Target, a BlaI/MecI/CopY family transcriptional regulator from Priestia: MKLKTFKIHEKGLKRFFGPLEAEIMLIVWNENNVTIKKVQTLLGGKKSIHFSTIMTVMNRLVQKEILQKKPQGKAFVYICRFTKDEFFEIQLKQLVYELIDEFGSKVIYHALARLQEVDIHLVKKLEQKVKEVKETRL
Starting binder, a 69-residue minibinder: GRSRREVEDRLNSPDARAFRREARDAIERARNGEQRILLAVSYALLVPLILDGSISPESAGRIFRRIAS

Predicted starting complex, target first:
Amino acid sequence: MKLKTFKIHEKGLKRFFGPLEAEIMLIVWNENNVTIKKVQTLLGGKKSIHFSTIMTVMNRLVQKEILQKKPQGKAFVYICRFTKDEFFEIQLKQLVYELIDEFGSKVIYHALARLQEVDIHLVKKLEQKVKEVKETRL
Amino acid sequence: GRSRREVEDRLNSPDARAFRREARDAIERARNGEQRILLAVSYALLVPLILDGSISPESAGRIFRRIAS
């Protein structure tokens, strides 16, 4: 999977995808395999999105190794390489390792700051463990 | 858009509380500092995804267990 950037200020799937890509991914995850025509129908006729536009986006998702493209007669069927859960697992794990790689162990302090609003008890326990390690090593 | 009360309700549902308890326990029992960092950062990243509806708390639990394995 070749997603290089997590858009931290976006919401939902827009953190990973452009708007049309996100809509298409929701369809493909729900349908398991689809043609471009099926995707066009499910996007709804009210938007009137051209077949070629959908084809371009879906082929880009194949290039990113998120979808697979298989011939079926004279058309192609597109299949998700990953379930929605597997996609998020892979992206989050990659992001975590990139953060650790860039910032080292200091990344845990940034995580604790984010957790203060959600789980203050855990934050206090982890902060205490970090203080104890520093005192032992010094 | 969503109110602050609706957001807080997403973190306090039975499934969300179960996820948060599971994540907290795993982080506290992590085998070493490296695993603890991985799990804590993963938990911190999953919470916003639950809050904005990108994943369910049940999905967050499955994802977290895969990361922890």

Every structure and every binding effect described here is computed from models, not measured, so read each one as a prediction.

## Step 1: Ser42 and Tyr43

The short version for p.Ser42Ala with p.Tyr43Leu: likely worse binding, by a plain margin. The starting design remains the current lead.

Both residues sit on the binder's helix 3. In the lead, Tyr43 lies against the target's Leu115 and Leu122 and hydrogen-bonds to the target's Asp119, while Ser42 makes only slight contact with the target's Val96. With the edits, the model no longer settles on a trustworthy placement. A likely reason is that Leu43 is greasy but has no polar group to offer Asp119. The two edits come together, so neither can be blamed alone.

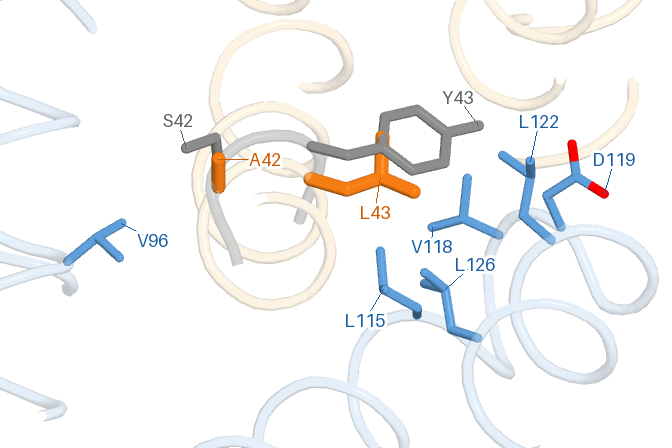
p.Tyr43Leu and p.Ser42Ala in close-up, with the old side chains in gray, the new ones in orange and target residues including Leu115, Asp119 and Leu122 in blue. These views use one predicted model apiece and draw its polar contacts as dashes; the description keeps to bonds found in a majority of the models.

## Step 2: Val47 and Ile63

With p.Val47Leu and p.Ile63Leu, the binder may well hold the target less avidly; the predicted drop is plain. The current lead is unchanged.

Val47, on helix 3, touches the target's Val118. Ile63, on helix 4, rests against the target's Asp85, Phe88 and Glu89. Both edits keep the side chains hydrophobic, yet the model cannot place the variant with confidence. Leu47 is larger than Val47, which may crowd its site, but the contacts don't settle which edit matters.

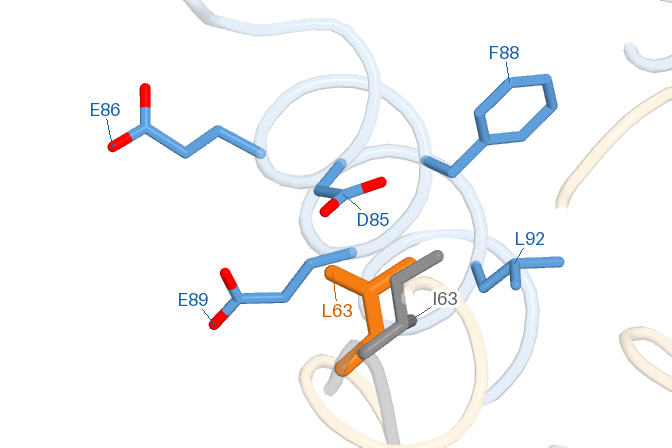
p.Ile63Leu laid onto the earlier design's pose, near the target's Asp85, Phe88 and Glu89.

## Step 3: Ala40 and Val41

The outcome of p.Ala40Glu with p.Val41Ile is a predicted loss of binding to the target, again a plain one. The current lead stays as it is.

These neighbors sit on helix 3. Ala40 grazes the target's Ile108, Ala111 and Leu115, and Val41 nestles against the target's Val96, Val107 and Ala111. All of those target residues are hydrophobic. Both edits add bulk, and Glu40 adds a charge as well, which probably suits such greasy surroundings poorly. No reliable pose emerges for the pair, so their separate effects stay unknown.

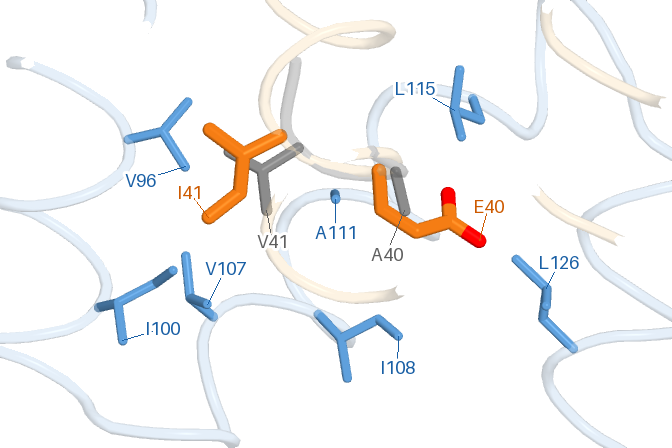
p.Val41Ile and p.Ala40Glu laid onto the earlier design's pose, near the target's Val96, Val107, Ile108 and Ala111.

## Step 4: Ile63 alone

The p.Ile63Ser variant's engagement with the target likely fades, to a plain degree. The current lead carries on without it.

This time a single edit is tested, so the predicted effect belongs to it. In the lead, helix 4's Ile63 covers the target's Phe88 and also touches Asp85 and Glu89. Ser63 is smaller and polar, so it probably gives up hydrophobic contact with Phe88. The model finds no dependable placement for the variant.

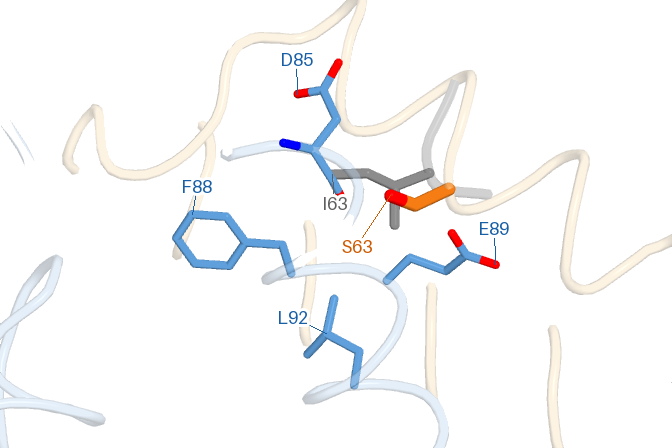
p.Ile63Ser laid onto the earlier design's pose, near the target's Asp85, Phe88 and Glu89.

## Step 5: Leu45 and Arg62

The p.Leu45Glu and p.Arg62Phe variant, set against the current lead, is predicted to be a stronger binder of the target, by a plain margin. It becomes the new current lead.

On helix 3, Leu45 touches the target's Leu92 and Leu95. Glu45 keeps both contacts and adds salt bridges to the target's Arg15 and Arg114; opposite charges are the likely attraction. On helix 4, Arg62 gives up its salt bridge with the target's Asp85, and Phe62 merely rests against that residue. Elsewhere, Asp52 loses its salt bridge with Arg15. The gain belongs to the pair, though the new salt bridges all come from Glu45.

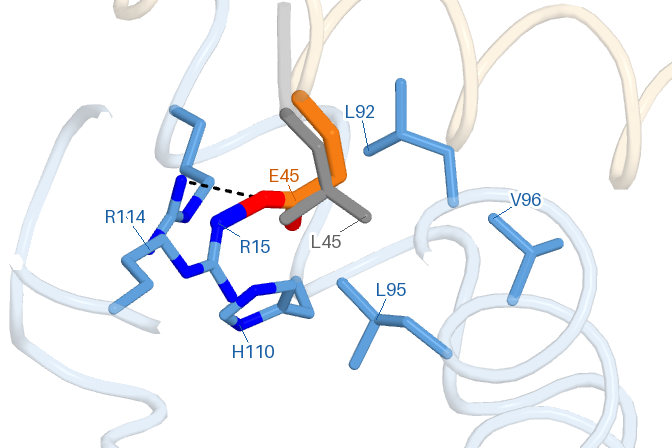
p.Leu45Glu in close-up, with the target's Arg15, Leu92, Leu95 and Arg114.

## Step 6: Glu45 and Ser59

The short version for p.Glu45Asp with p.Ser59Gly: likely much worse binding. The current lead keeps Glu45 and Ser59.

Glu45 bridges the target's Arg15 and Arg114 from helix 3, and Ser59 hydrogen-bonds to the target's Asp85 from helix 4. Asp45 keeps the negative charge on a shorter side chain, and Gly59 has no side chain at all. Lost reach is therefore a plausible reason, though the two edits aren't separated. The variant's pose is too uncertain to show what becomes of these contacts.

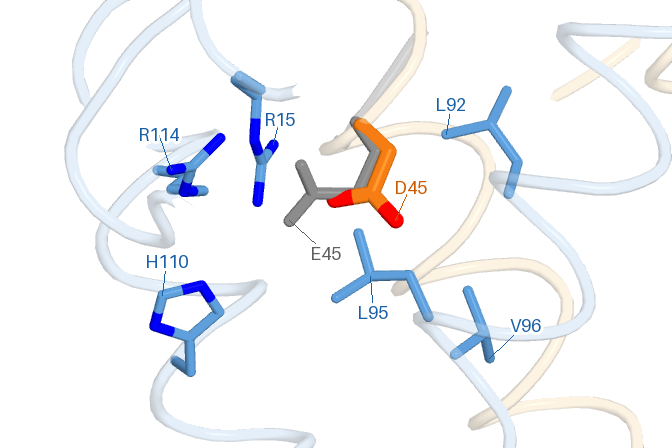
p.Glu45Asp laid onto the earlier design's pose, near the target's Arg15, Leu92, Leu95 and Arg114.

## Step 7: Ile37 and Ala40

With p.Ile37Val and p.Ala40Gln, the binder may well grip the target far less avidly. The current lead is kept.

Ile37, on helix 3, fits against the target's Ile100, Ser105 and Ile108. Ala40, one turn along, touches the target's Leu126. Val37 is still hydrophobic but smaller, while Gln40 is both larger and polar. A poorer match in size is the likely trouble, although the model gives no firm pose to confirm it and the edits share the result.

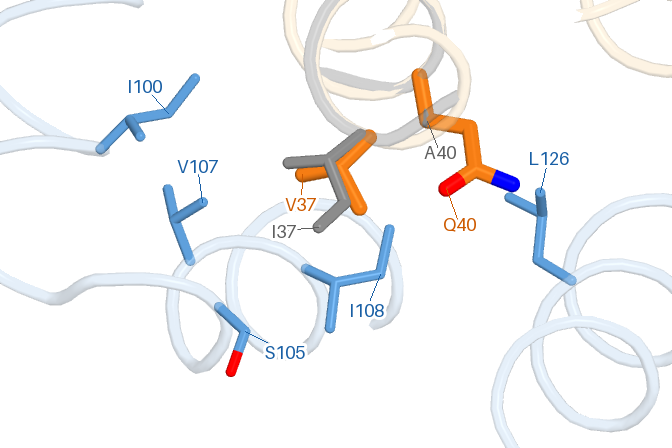
p.Ile37Val and p.Ala40Gln laid onto the earlier design's pose, near the target's Ile100, Ser105, Ile108 and Leu126.

## Step 8: Leu11 and Ile67

The outcome of p.Leu11Ile with p.Ile67Ala is a large predicted loss of binding to the target. The current lead holds its place.

Leu11, on helix 1, contacts the target's Val118. Ile67, near the end of helix 4, lies on the target's Leu92 and Lys93. Ile11 is similar in size and greasiness to Leu11, but Ala67 is much smaller than Ile67 and probably leaves Leu92 less well covered. That remains a guess, since the edits arrive together and the variant can't be placed reliably.

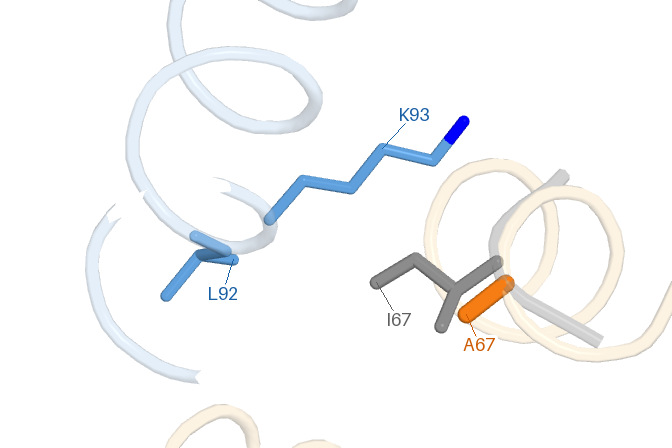
p.Ile67Ala laid onto the earlier design's pose, near the target's Leu92 and Lys93.

## Step 9: Leu38 and Phe62

The p.Leu38Tyr and p.Phe62Met variant's engagement with the target likely fades, and by a lot. The current lead is not replaced.

Leu38, on helix 3, sits against the target's Val96 and Tyr97. Tyr38 is bulkier and carries a polar hydroxyl, which may fit less well there. On helix 4, Phe62 touches the target's Asp85; Met62 is also uncharged, so it brings no opposite charge to that acid. With no convincing pose, the cause can't be pinned to either edit.

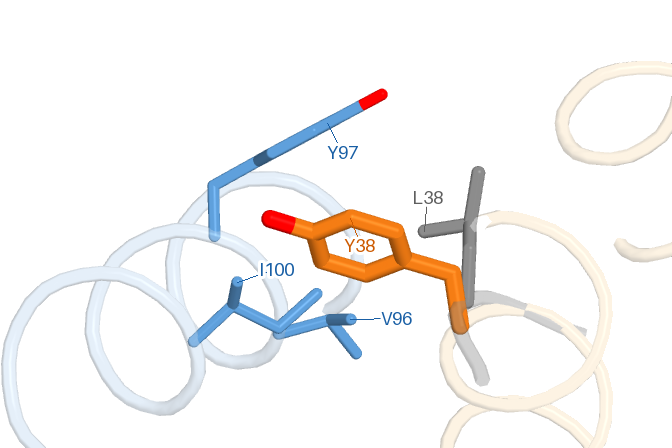
p.Leu38Tyr laid onto the earlier design's pose, near the target's Val96, Tyr97 and Ile100.

## Step 10: Arg36 and Ala40

The p.Arg36His and p.Ala40Phe variant, set against the current lead, is predicted to be a much weaker binder of the target. The lead stands.

Arg36, on helix 3, contacts the target's Leu126 and Lys129, even though its positive charge sits close to that of Lys129. Ala40 also touches Leu126. Phe40 is hydrophobic, like its surroundings, but far larger than Ala40, so crowding is a reasonable suspicion. The model doesn't commit to a pose, and the part played by His36 is unclear.

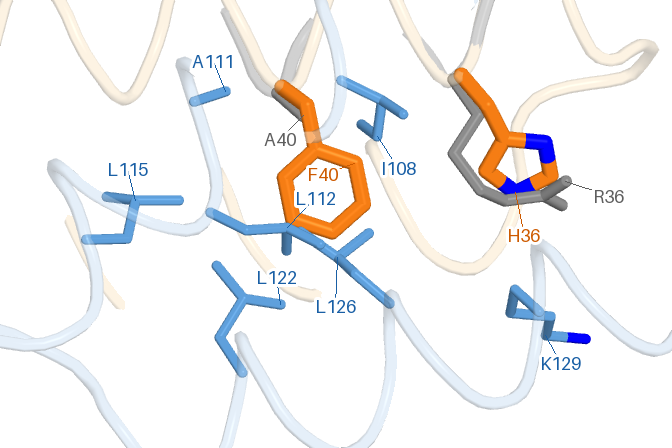
p.Ala40Phe and p.Arg36His laid onto the earlier design's pose, near the target's Leu115, Leu126 and Lys129.

## Step 11: Pro48, Ile55 and Arg66

The short version for p.Pro48Asp, p.Ile55Val and p.Arg66Asn: likely better binding, by a plain margin. All three edits enter the current lead.

On helix 3, Pro48 touches the target's Lys11. Asp48 keeps that contact and gains a salt bridge with the target's Arg114, a natural match of opposite charges. In the loop before helix 4, Val55 keeps Ile55's contact with the target's Phe88. On helix 4, Arg66 trades its salt bridge with the target's Glu89 for a hydrogen bond from Asn66. The gain is shared among three edits, so Asp48 is a candidate for the credit, not its proven source.

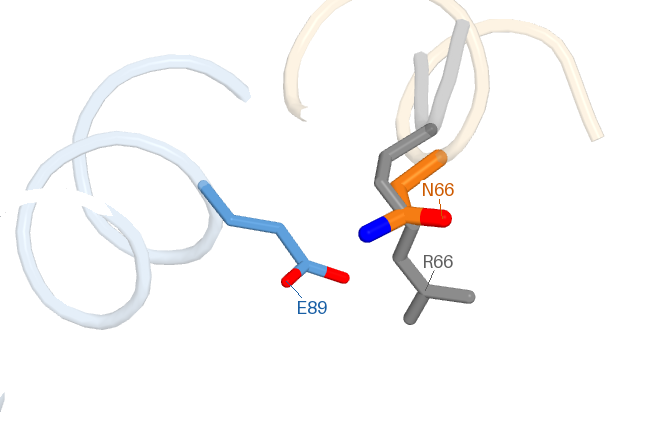
p.Arg66Asn in close-up, with the target's Glu89.

## Step 12: Phe62

With p.Phe62Arg, the binder may well bind the target more avidly, by a plain margin. Arg62 joins the current lead.

This edit stands alone and restores the starting residue on helix 4. Phe62 only rests against the target's Asp85, whereas Arg62 forms a salt bridge with it. Opposite charge is the likely advantage. The gain comes despite losses elsewhere, including Leu11's contact with the target's Val118 and Arg20's hydrogen bond to that residue's backbone. It also hints that Phe62 was not what helped in step 5.

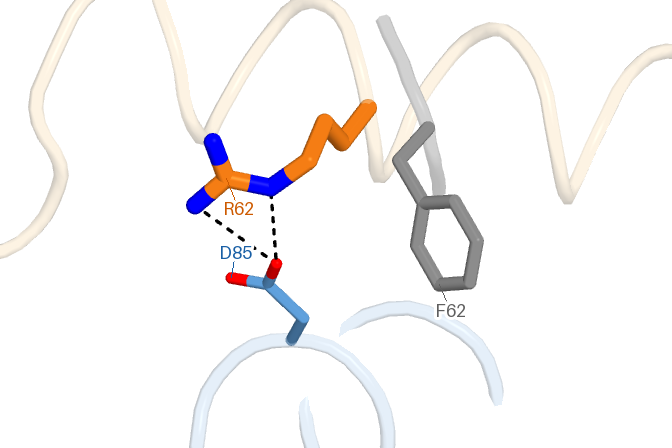
p.Phe62Arg in close-up, with the target's Asp85.

## Step 13: Arg24 and Asp52

The outcome of p.Arg24Lys with p.Asp52Gln is a large predicted loss of binding to the target. The current lead retains Arg24 and Asp52.

Here the model does give a readable interface. On helix 2, Lys24 keeps the salt bridge with the target's Asp119 but loses Arg24's contact with Leu122. On helix 3, Gln52 still hydrogen-bonds to the backbone of the target's Leu13 and adds one to that of Lys11. Meanwhile, Tyr43 loses its hydrogen bond to Asp119 and its contact with Leu122. These changes are mixed and don't fully explain so large a drop.

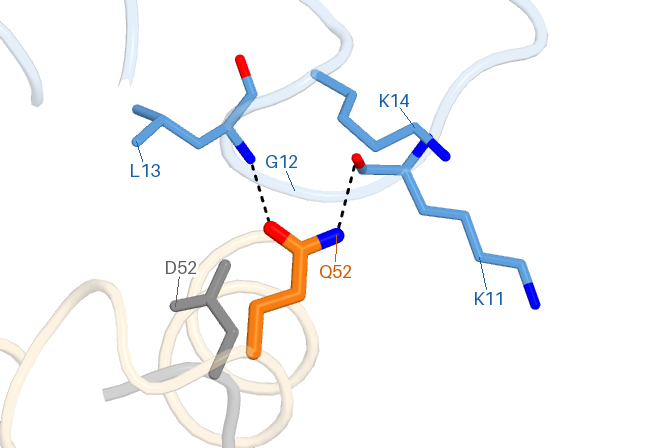
p.Asp52Gln in close-up, with the target's Lys11, Gly12 and Leu13.

## Step 14: Ile37, Glu45 and Arg62

The p.Ile37Lys, p.Glu45Asn and p.Arg62Glu variant's engagement with the target likely fades, and heavily. The current lead is untouched.

On helix 3, Ile37 lies among the target's Ile100, Val107 and Ile108, and Glu45 bridges the target's Arg15 and Arg114. On helix 4, Arg62 pairs with the target's Asp85. The edits put a charge among greasy residues, remove one facing two arginines and set Glu62 near an acid. Mismatched charge is the likely theme, but no solid pose separates the three.

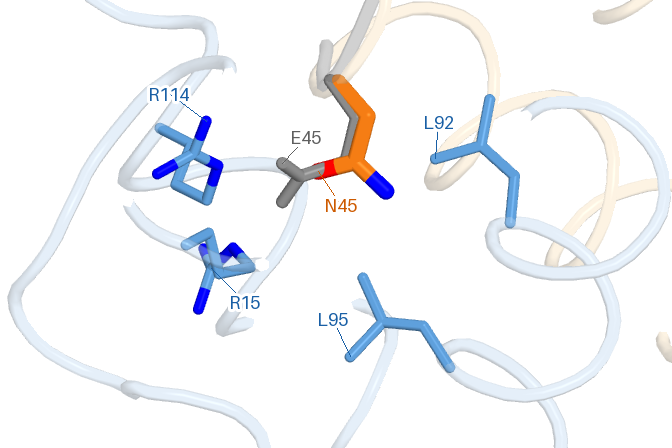
p.Glu45Asn laid onto the earlier design's pose, near the target's Arg15, Leu92, Leu95 and Arg114.

## Step 15: Ser54 and Asn66

The p.Ser54Thr and p.Asn66Arg variant, set against the current lead, is predicted to be a stronger binder of the target, by a plain margin. It takes over as the current lead.

In the loop, Thr54 keeps Ser54's contact with the target's Leu13 and its backbone hydrogen bond to Lys84, and adds contact with Phe88. On helix 4, Arg66 regains the salt bridge with the target's Glu89 while still resting against it. Extra hydrophobic contact and opposite charge both suit these spots, but the pair shares the credit.

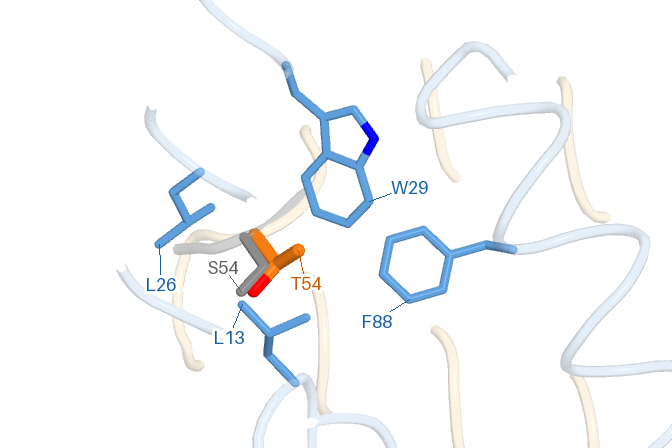
p.Ser54Thr in close-up, with the target's Leu13 and Phe88.

## Step 16: Glu28, Val47 and Leu49

The short version for p.Glu28Trp, p.Val47Lys and p.Leu49Asn: likely much worse binding. The current lead does not change.

On helix 2, Glu28 forms a salt bridge with the target's Lys125 and touches Leu122. On helix 3, Val47 meets the target's Val118, and Leu49 lies against Gly12, Leu13 and Phe88. Trp28 has no negative charge for Lys125, while Lys47 and Asn49 bring polarity to largely hydrophobic spots. Poorer chemical matching is a fair inference, but the pose is unreliable and the blame can't be divided.

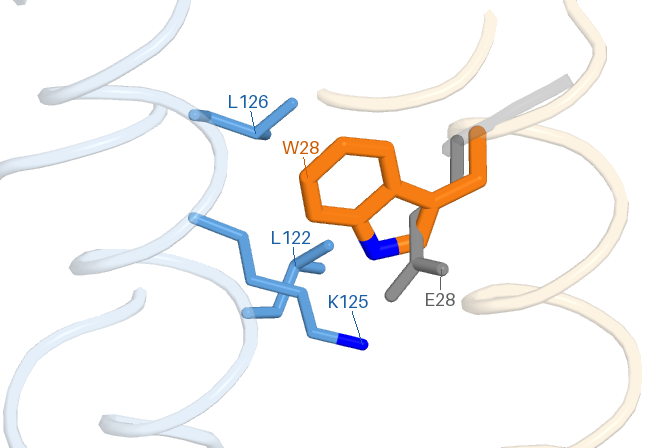
p.Glu28Trp laid onto the earlier design's pose, near the target's Leu122, Lys125 and Leu126.

## The overall best

The best design is the lead from step 15, predicted to bind far better than the start. It differs by p.Leu45Glu, p.Pro48Asp, p.Ser54Thr and p.Ile55Val; positions 62 and 66 are back to Arg.

Final binder: GRSRREVEDRLNSPDARAFRREARDAIERARNGEQRILLAVSYAELVDLILDGTVSPESAGRIFRRIAS

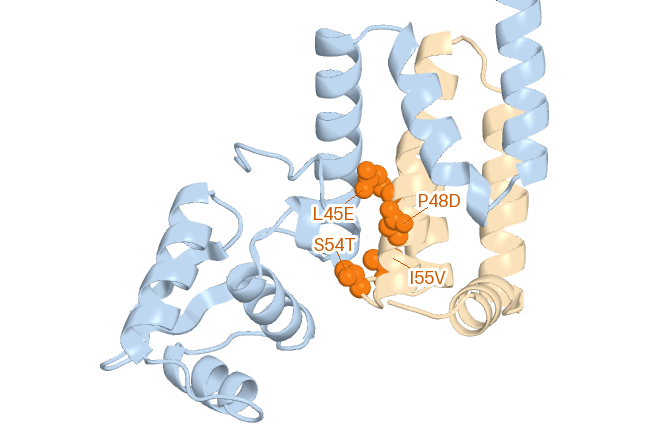
The whole final complex, with the target in pale blue, the binder in pale orange and the side chains that differ from the start as orange spheres.

## What this target wants from a binder

The predictions favor a hydrophobic core edged with matched charges. In the core, binder residues Ile37, Leu38, Val41, Ile63 and Ile67 cover greasy parts of the target. Position 63 gives the clearest lesson: Ser alone is predicted to weaken binding. At position 40, Glu, Gln and Phe all accompany losses, so a small residue looks safest, though each was tested with a partner.

Around the core, the target's Arg15 and Arg114 appear to want acids. Glu45 and Asp48 supply them, and neither Asp45 nor Asn45 does well in its combination. The target's Asp85 favors a base: Arg62 beats Phe62 in a single-edit comparison. Arg66 suits Glu89 on charge, but Asn66 also appears in a winning combination, so that preference is weaker. Keeping Arg24 and Tyr43 near Asp119, and Glu28 near Lys125, also looks prudent.

What to avoid, as far as the predictions go, is extra bulk at position 40, polar or charged replacements in the core, and any swap that removes a matched charge. Even modest changes can be costly, and where edits came together their separate effects remain open.